# Fitting a helical minibinder to a ribosome-associated protein

A phenylalanine lies among charged side chains on the strands of our target, an HPF/RaiA family ribosome-associated protein from an Omnitrophica bacterium. What should a binder offer such a surface? Every structure and binding effect here is computed; none is measured.

Target: MLNPLEVTFHDIHNHPKINEIIREKFEKVQTIAPDVTKVHVVIEKLSKHHQKANTACVRIDIKVPHLDDIFISEKCSEEEADLCKNVIKAFKRGKQLLREEIRRRRHRSRVPTSPEALLPDEKPEDTLVE

Starting binder, 67 residues: PSEEEMERENREIAKELLEFFRERGKRSQLRVFLHELKEAETVEEKRQVVEMMMRVVADLLKEEAAQ

The two are predicted to dock like this:
């Protein structure tokens, strides 16, 4: 079985501490979605321009079977501490979205596509309004 | 190349890449990049976003080929 975690640095120094944080956060993603097929973390330098505060970016792409892709992009500086902080922030956001996508998959029932199926759980048993 | 030519090129490429995301149902990528394109203030900032989009598309195509 292929390792789902992939880490790429584009024109930014590969700090070992960042890789350790990424691995730790990836393990939490695996706990939420054991069937995850890919977690691609890209840390890249942005081209210089008048926005001096945003010189780097942390991207995360999470792929789980039958879920929409989860994609996060956080801009930050090239400073090691800031990269670490934004890796953590990006994974936190990714975990939140992942939980939401898993809930939607679970609640999107596999009911038949009959006319009644166009009214999700609302018609048979619920008293709640959609 | 003039600033106008670069702006037009960025818009044409961005349009193609956004359509790529739409066609494949990549809603998260679409949302993120639409936001970043709107926030970009200069031709150079838009080019940075376009270059990032191209890398993400390349990754997606690589994944499709490996499937």
């Amino acid at each position: 079985m292929l390792n789902p975690l992939e880490v790429t640095f584009h024109d930014i120094h590969n700090h070992p501490k960042i890789n350790e944080i990424i691995r730790e956060k990836f393990e939490k993603v695996q706990t939420i979605a054991p069937d995850v097929t890919k977690v691609h973390v890209v840390i890249e330098k942005l081209s210089k321009h008048h926005q001096k505060a945003n010189t780097a970016c942390v991207r995360i792409d999470i792929k789980v079977p039958h879920l929409d892709d989860i994609f996060i992009s956080e801009k930050c500086s090239e400073e090691e501490a800031d990269l670490c902080k934004n890796v953590i922030k990006a994974f936190k956001r990714g975990k939140q979205l992942l939980r939401e996508e898993i809930r939607r998959r679970r609640h999107r029932s596999r009911v038949p596509t009959s006319p009644e199926a166009l009214l999700p759980d609302e018609k048979p048993e619920d008293t709640l309004v959609e | 190349p003039s600033e106008e030519e670069m702006e037009r090129e960025n818009r044409e490429i961005a349009k193609e890449l956004l359509e790529f995301f739409r066609e494949r149902g990549k809603r998260s990528q679409l949302r993120v990049f639409l936001h970043e394109l709107k926030e970009a203030e200069t031709v150079e900032e838009k080019r940075q976003v376009v270059e990032m989009m191209m890398r993400v598309v390349a990754d997606l195509l690589k994944e499709e080929a490996a499937q």

The binder's second and third helices meet that phenylalanine, target Phe71. Each trial mutates the parent sequence, meaning the best binder so far.

## Glu36 to His, Thr42 to Ser

Binder Glu36, in helix 2, hydrogen-bonds to target Ser73, while loop residue Thr42 grazes target His50. What is the consequence of replacing both?

Greatly reduced binding is predicted, with no reliable pose. Losing the hydrogen bond may contribute, but neither mutation is tested alone.

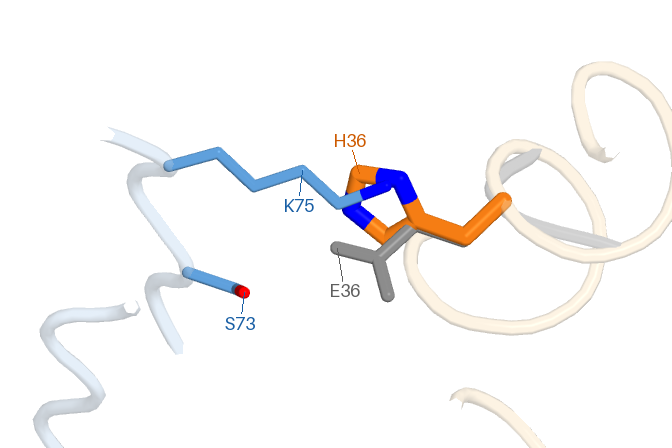
Glu36 to His overlaid on the parent pose near target Ser73 and Lys75, with the old side chain gray, the new orange and target residues blue. Only one of the repeated predictions is pictured each time, with dashes for its possible hydrogen bonds; some don't hold up in repeat predictions, and the text doesn't count them.

## Arg27 to Glu, Met52 to Gln

Binder Arg27, in helix 2, pairs with target Asp68; Met52, in helix 3, rests against target Cys57 and Arg59. Is this variant a weaker binder?

Yes, far weaker in prediction, and it cannot be placed confidently. Charge repulsion and poorer hydrophobic packing are both plausible causes.

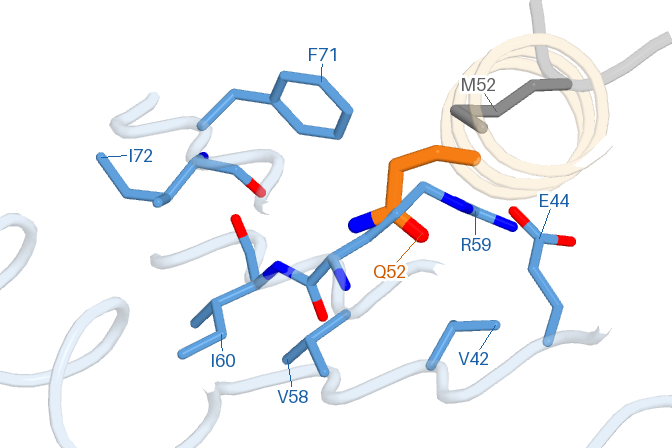
Met52 to Gln overlaid on the parent pose near target Glu44 and Arg59.

## Arg27 to Ala, Glu63 to Asp

Binder Arg27 forms a salt bridge with target Asp68, as Glu63 in helix 3 does with target Lys38 and Lys63. If both are shortened, does binding drop?

Yes, it is predicted to drop steeply, leaving no dependable pose. Alanine has no charge, and aspartate may fall short of the lysines.

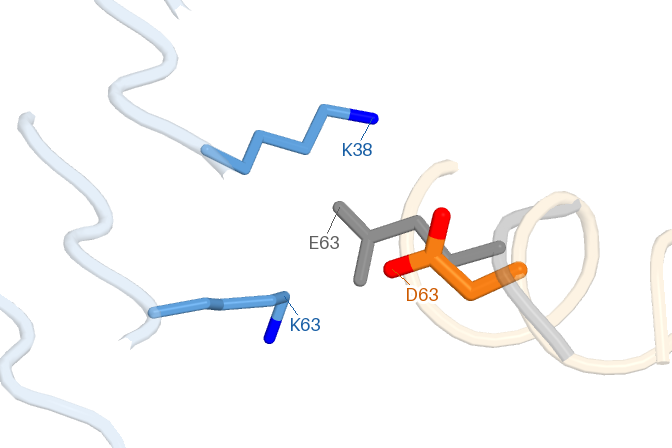
Glu63 to Asp overlaid on the parent pose near target Lys38 and Lys63.

## Glu44 to Asn, Leu60 to Lys

In helix 3, binder Glu44 touches target His49, and Leu60 brushes target Asp61, Lys63 and Asp69. How would you characterise the outcome?

Predicted binding is impaired. Asn44 keeps its contact, and Lys60 bridges both aspartates but approaches positive Lys63. Helix 2 loses bonds to target Asp68 and Asp69, which may outweigh the gains.

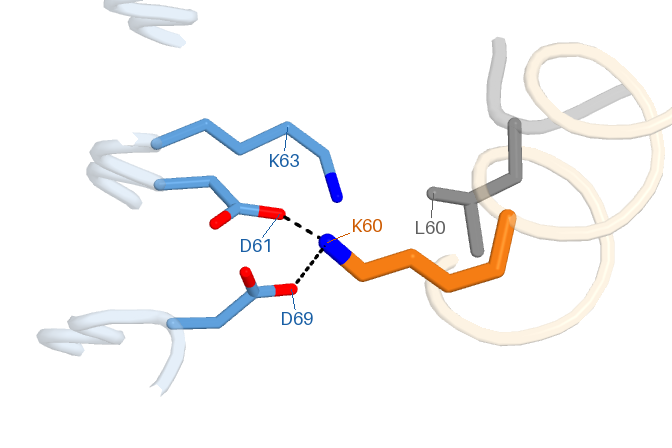
Leu60 to Lys beside target Asp61, Lys63 and Asp69.

## Ser28 to Thr, Phe33 to Tyr, Glu41 to Lys, Val56 to Thr

Binder Ser28, Phe33 and Val56 all touch target Phe71; loop residue Glu41 has no steady partner. Will the variant keep, gain or lose binding?

It is expected to lose binding. The pose shifts, and although Phe71 stays in contact, Thr28 leaves target Ile70 and Thr56 leaves target Arg59. Thinner packing may be responsible.

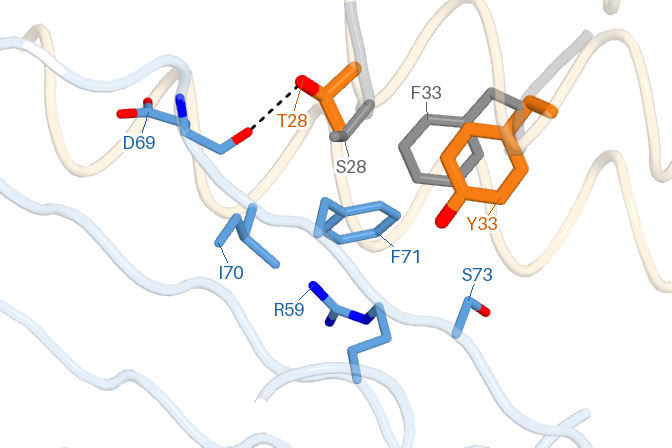
Ser28 to Thr and Phe33 to Tyr around target Ile70 and Phe71.

## Ser28 to Met, Glu45 to Asp

Binder Ser28, in helix 2, bonds to target Asp69's backbone and touches Ile70 and Phe71; binder Glu45, in helix 3, meets target His49. True or false: this variant binds less tightly?

False; it is predicted to bind far more tightly, and both mutations are kept. Met28 reaches target Ile70, Leu97 and Glu101, while Asp45 only skims target His50. The long nonpolar side chain probably helps, though its effect is not isolated.

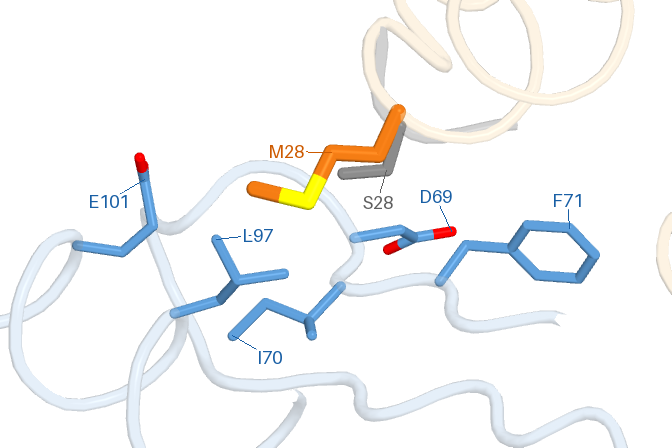
Ser28 to Met beside target Ile70, Leu97 and Glu101.

## Lys26 to Arg, Glu36 to Ile, Glu44 to Tyr, Met52 to Phe

On the target, these four binder residues contact, in order, Asp69, Ser73 with Lys75, His49, and Cys57. What follows for binding?

Sharply reduced binding is predicted, without a trustworthy pose. Isoleucine cannot make glutamate's polar bonds, and rigid phenylalanine may fit poorly where methionine could flex.

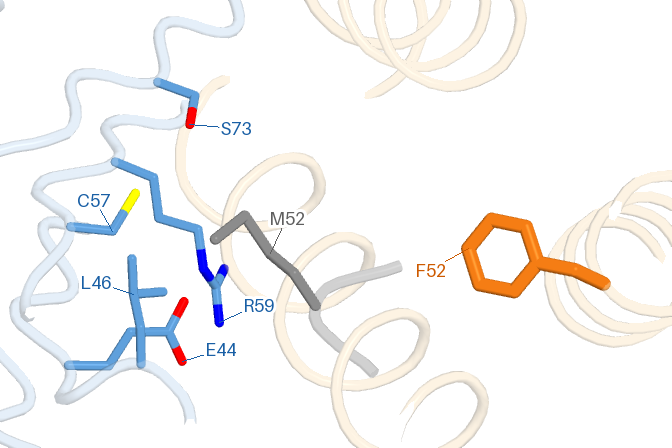
Met52 to Phe overlaid on the parent pose near target Leu46, Cys57 and Arg59.

## Arg11 to Glu, Met53 to Tyr

Neither binder Arg11, in helix 1, nor Met53, in helix 3, steadily touches the target. Does replacing them make a weaker binder?

Not weaker; stronger, in fact, by prediction, so both join the parent sequence. Glu11 stays out of contact, while Tyr53 takes over from binder Phe33 against target Phe71. That aromatic packing is the likelier explanation.

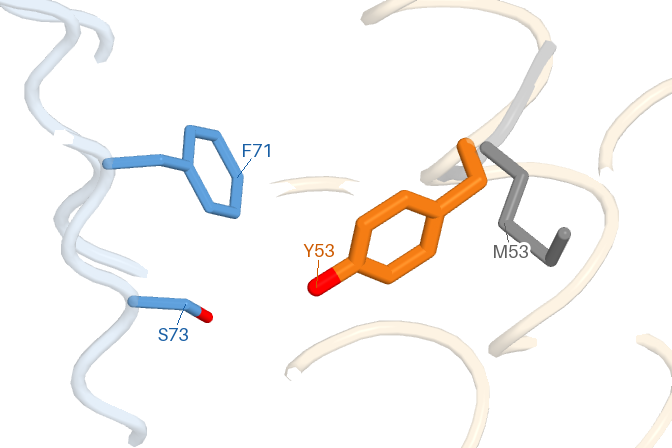
Met53 to Tyr beside target Phe71 and Ser73.

## Gln48 to Glu, Leu60 to Lys

Binder Gln48, in helix 3, lies against target Leu46 and Ser47; Leu60 still brushes target Asp61, Lys63 and Asp69. Suppose both become charged: does binding drop?

Yes, a large drop is predicted. Glu48 touches target Leu46 and His49, and Lys60 again bridges the aspartates. Binder Gln29 again loses its bond to Asp69, suggesting that the lysine competes for it.

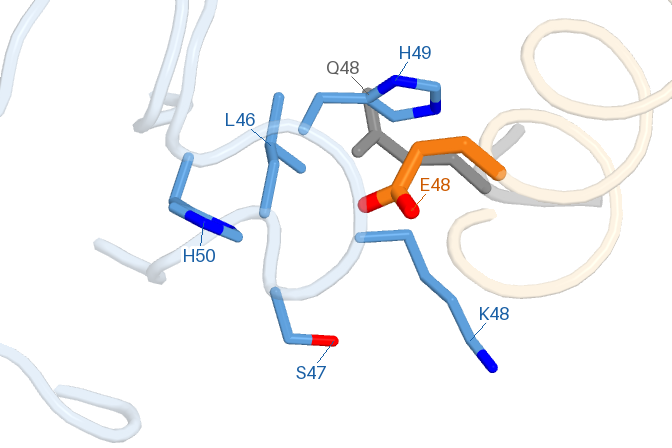
Gln48 to Glu beside target Leu46, Ser47 and His49.

## Lys26 to Glu, Arg55 to Tyr

Binder loop residue Lys26 pairs with target Asp69, and Arg55, in helix 3, with target Glu44. What outcome would you expect?

Severely impaired binding is predicted, and no convincing pose emerges. Both target acids lose a positive partner, which could explain it.

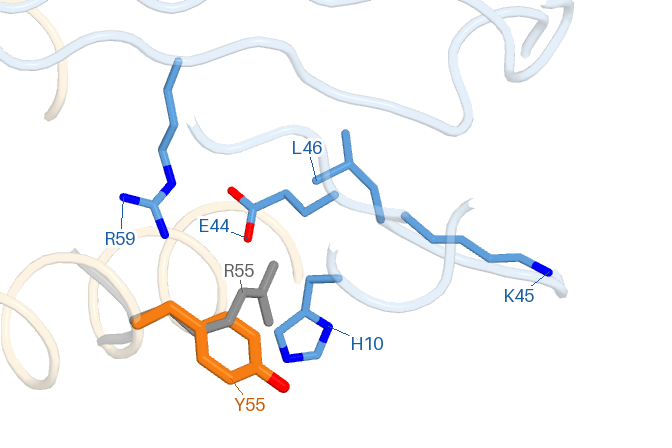
Arg55 to Tyr overlaid on the parent pose near target His10, Glu44 and Arg59.

## Lys15 to Arg, Glu41 to Lys, Gln48 to Ala, Val49 to Glu

Binder Gln48 contacts target Leu46 and Ser47, Glu41 grazes target Lys52, and the other two lack steady partners. Is binding kept, gained or lost?

A gain is expected, and all four carry forward. Ala48 meets target Lys48, and Glu49 forms salt bridges with target Lys48 and Lys75. Since Arg15 and Lys41 make no lasting contact, the helix 3 pair probably matters most.

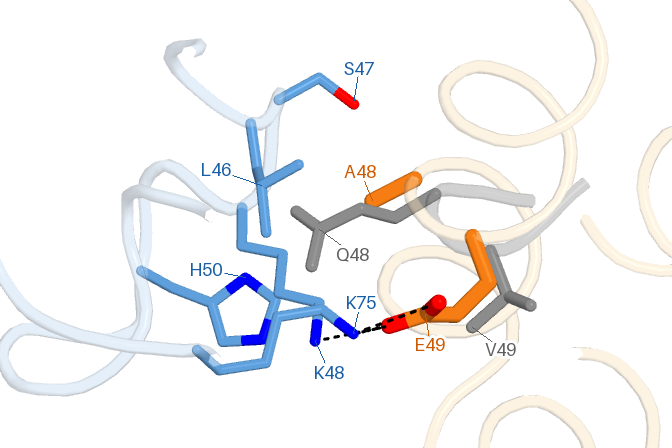
Gln48 to Ala and Val49 to Glu near target Lys48 and Lys75.

## Met28 to Ile, Glu63 to His

Binder Met28 leans on target Ile70 and Glu101, while Glu63 holds target Lys38 and Lys63. True or false: binding loosens?

True, and greatly so in the prediction, which leaves the pose uncertain. Branched isoleucine may lack methionine's reach, and histidine may suit the lysines poorly.

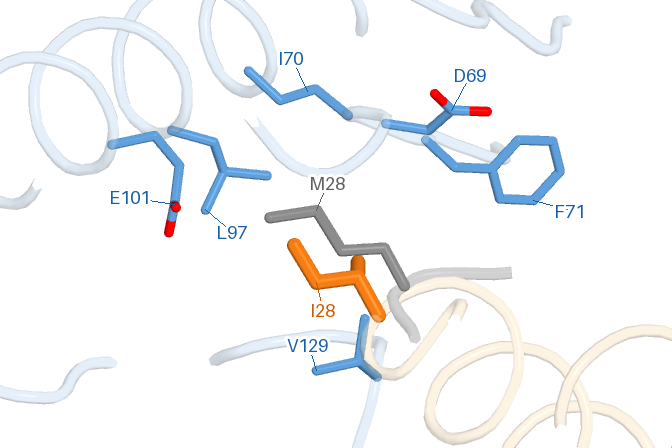
Met28 to Ile overlaid on the parent pose near target Ile70, Leu97 and Glu101.

## Ala48 to Gly, Glu51 to Leu

In helix 3, binder Ala48 touches target Lys48, and Glu51 hydrogen-bonds to target Ser47. What is the consequence here?

Reduced binding is predicted. Gly48 makes a backbone hydrogen bond to target His50, but leucine cannot replace the bond to Ser47. Glycine may also loosen the helix.

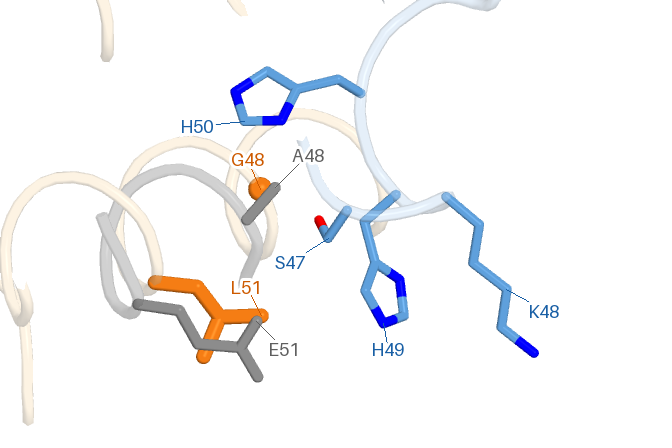
Ala48 to Gly and Glu51 to Leu along target Ser47 through His50.

## Arg31 to Ile, Glu63 to Tyr

Binder Arg31, in helix 2, has no steady partner; Glu63 bridges target Lys38 and Lys63. Do these mutations make a weaker binder?

Yes, a much weaker one, as modelled. Tyr63 touches both lysines without salt bridges, Ile31 finds target Leu118, and the pose shifts. Hydrogen bonds lost from target Asp69 and Ser73 may explain the cost.

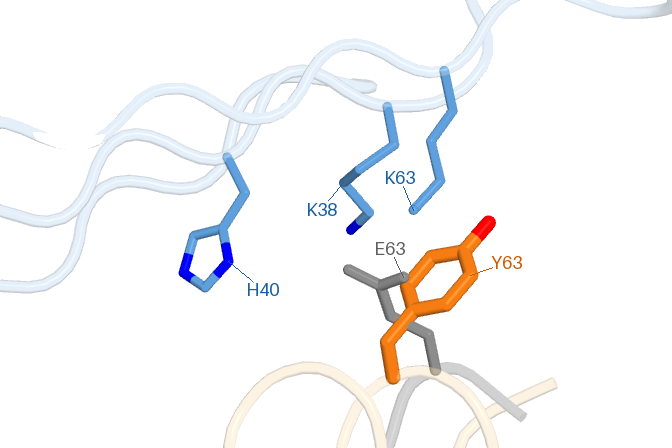
Glu63 to Tyr beside target Lys38, His40 and Lys63.

## Met28 to Leu, Gln29 to Asp, Glu36 to Ala, Glu63 to Tyr

Binder Met28 contacts target Ile70 and Glu101. Gln29 bonds to target Asp69, Glu36 to target Ser73 and Lys75, and Glu63 to the same two lysines. If all four change, does binding drop?

Yes, it is predicted to plunge, with no credible pose. Asp29 may repel target Asp69, and Ala36 offers no polar group, but the causes cannot be separated.

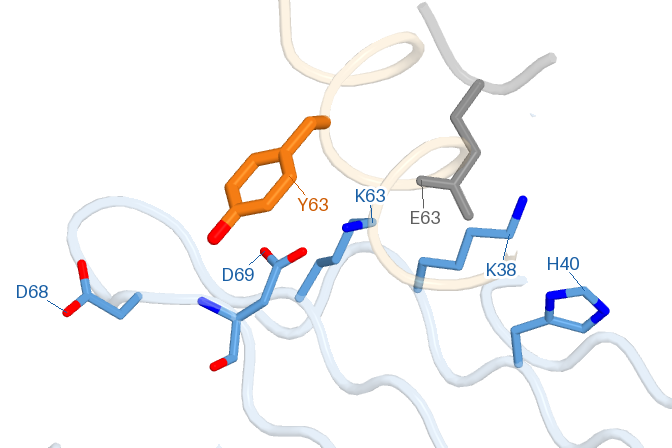
Glu63 to Tyr overlaid on the parent pose near target Lys38 and Lys63.

## Ala48 to Ser, Glu63 to Tyr

Binder Ala48 sits against target Lys48, and Glu63 against target Lys38 and Lys63. How does this pairing fare?

Predicted binding is essentially unchanged, and the parent sequence stays. Ser48 makes only glancing contacts, while Tyr63 lies against Lys38 and Lys63 and hydrogen-bonds to target Thr37. Tyrosine can apparently serve here, so its earlier losses may owe more to the accompanying mutations.

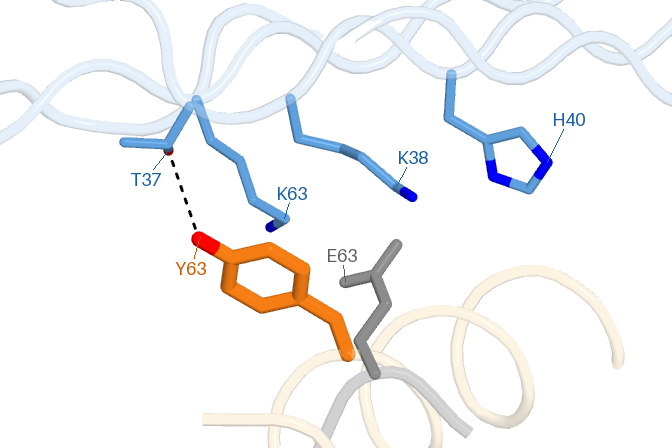
Glu63 to Tyr beside target Thr37, Lys38 and Lys63.

## Asp45 to Lys, Tyr53 to Met

Binder Asp45 now touches target Lys48 and bonds to target Gln51; Tyr53 rests on target Phe71. Should we expect to keep, gain or lose binding?

A loss is expected. Met53 still reaches Phe71, but Lys45 has no stable contact. Repulsion from Lys48, the missing aromatic ring, or both could be responsible.

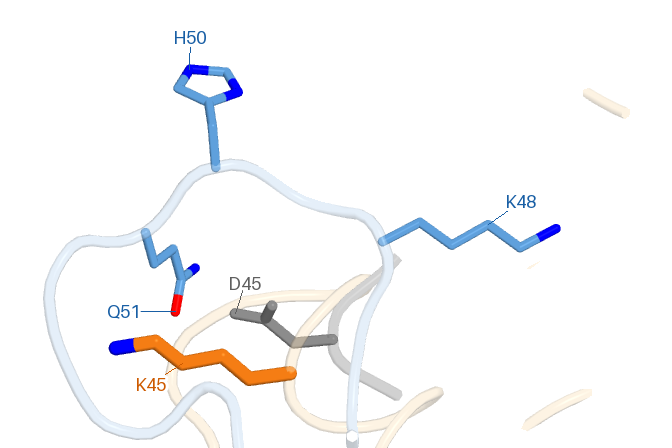
Asp45 to Lys near target Lys48, His50 and Gln51.

## Glu36 to Arg, Arg55 to Asn

Binder Glu36 engages target Ser73 and Lys75; Arg55 touches target His10 and pairs with target Glu44. True or false: the variant binds less tightly?

True; computed binding is far weaker, and the pose is unresolved. Arg36 probably repels Lys75, and neutral asparagine cannot form a salt bridge.

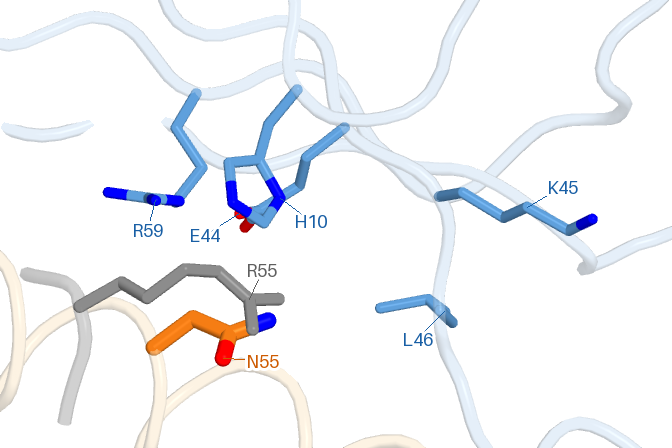
Arg55 to Asn near target His10, Glu44 and Arg59.

## Val56 to Ile, Glu63 to Ala

Binder Val56, in helix 3, nestles against target Arg59 and Phe71; Glu63 bridges target Lys38 and Lys63. What happens to binding?

It is predicted to be greatly reduced. Ile56 keeps both partners whereas Ala63 keeps neither, so the truncation seems the likelier cause.

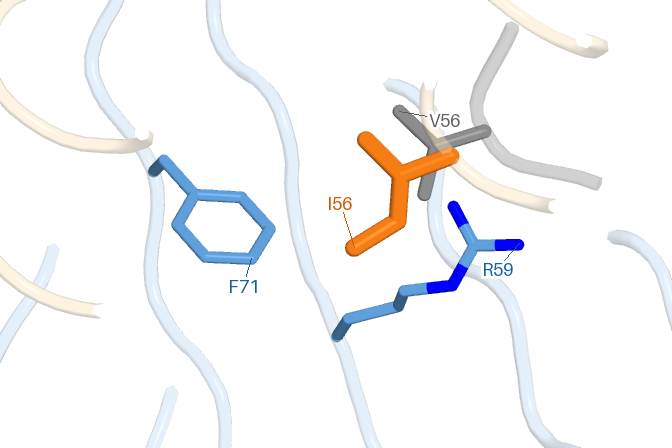
Val56 to Ile beside target Arg59 and Phe71.

## What does this target want?

The best design, predicted to bind far better than the start, is: PSEEEMERENEEIARELLEFFRERGKRMQLRVFLHELKEAKTVEDKRAEVEMYMRVVADLLKEEAAQ

It carries Arg11 to Glu, Lys15 to Arg, Ser28 to Met, Glu41 to Lys, Glu45 to Asp, Gln48 to Ala, Val49 to Glu and Met53 to Tyr.

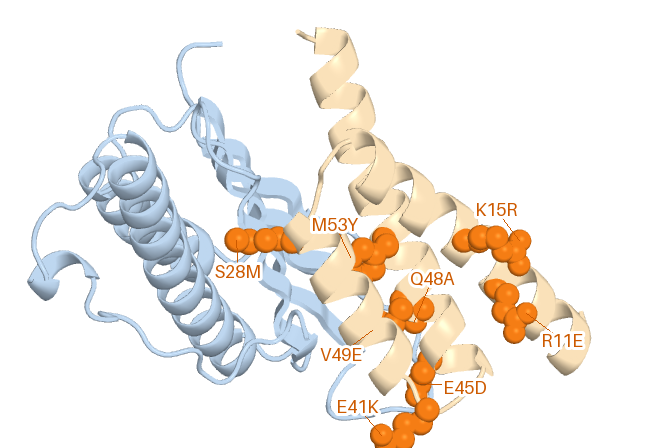
The final complex, with the target pale blue, the binder pale orange and mutated side chains as orange spheres.

The predictions favor packing around target Phe71 from binder Gln29, Val32, Val56 and aromatic Tyr53, flanked by flexible methionines at 28 and 52. Around that center they favor matched charges: binder acids at 36, 45 and 49 near target Lys48 and Lys75, and bases at 26, 27 and 55 facing target Asp69, Asp68 and Glu44. Binder position 63 appears to need reach toward its lysines, from glutamate or perhaps tyrosine.

They disfavor reversing those charges, shortening position 63, or placing lysine at 60 despite its new salt bridges. Because mutations always come in groups here, each preference remains an inference.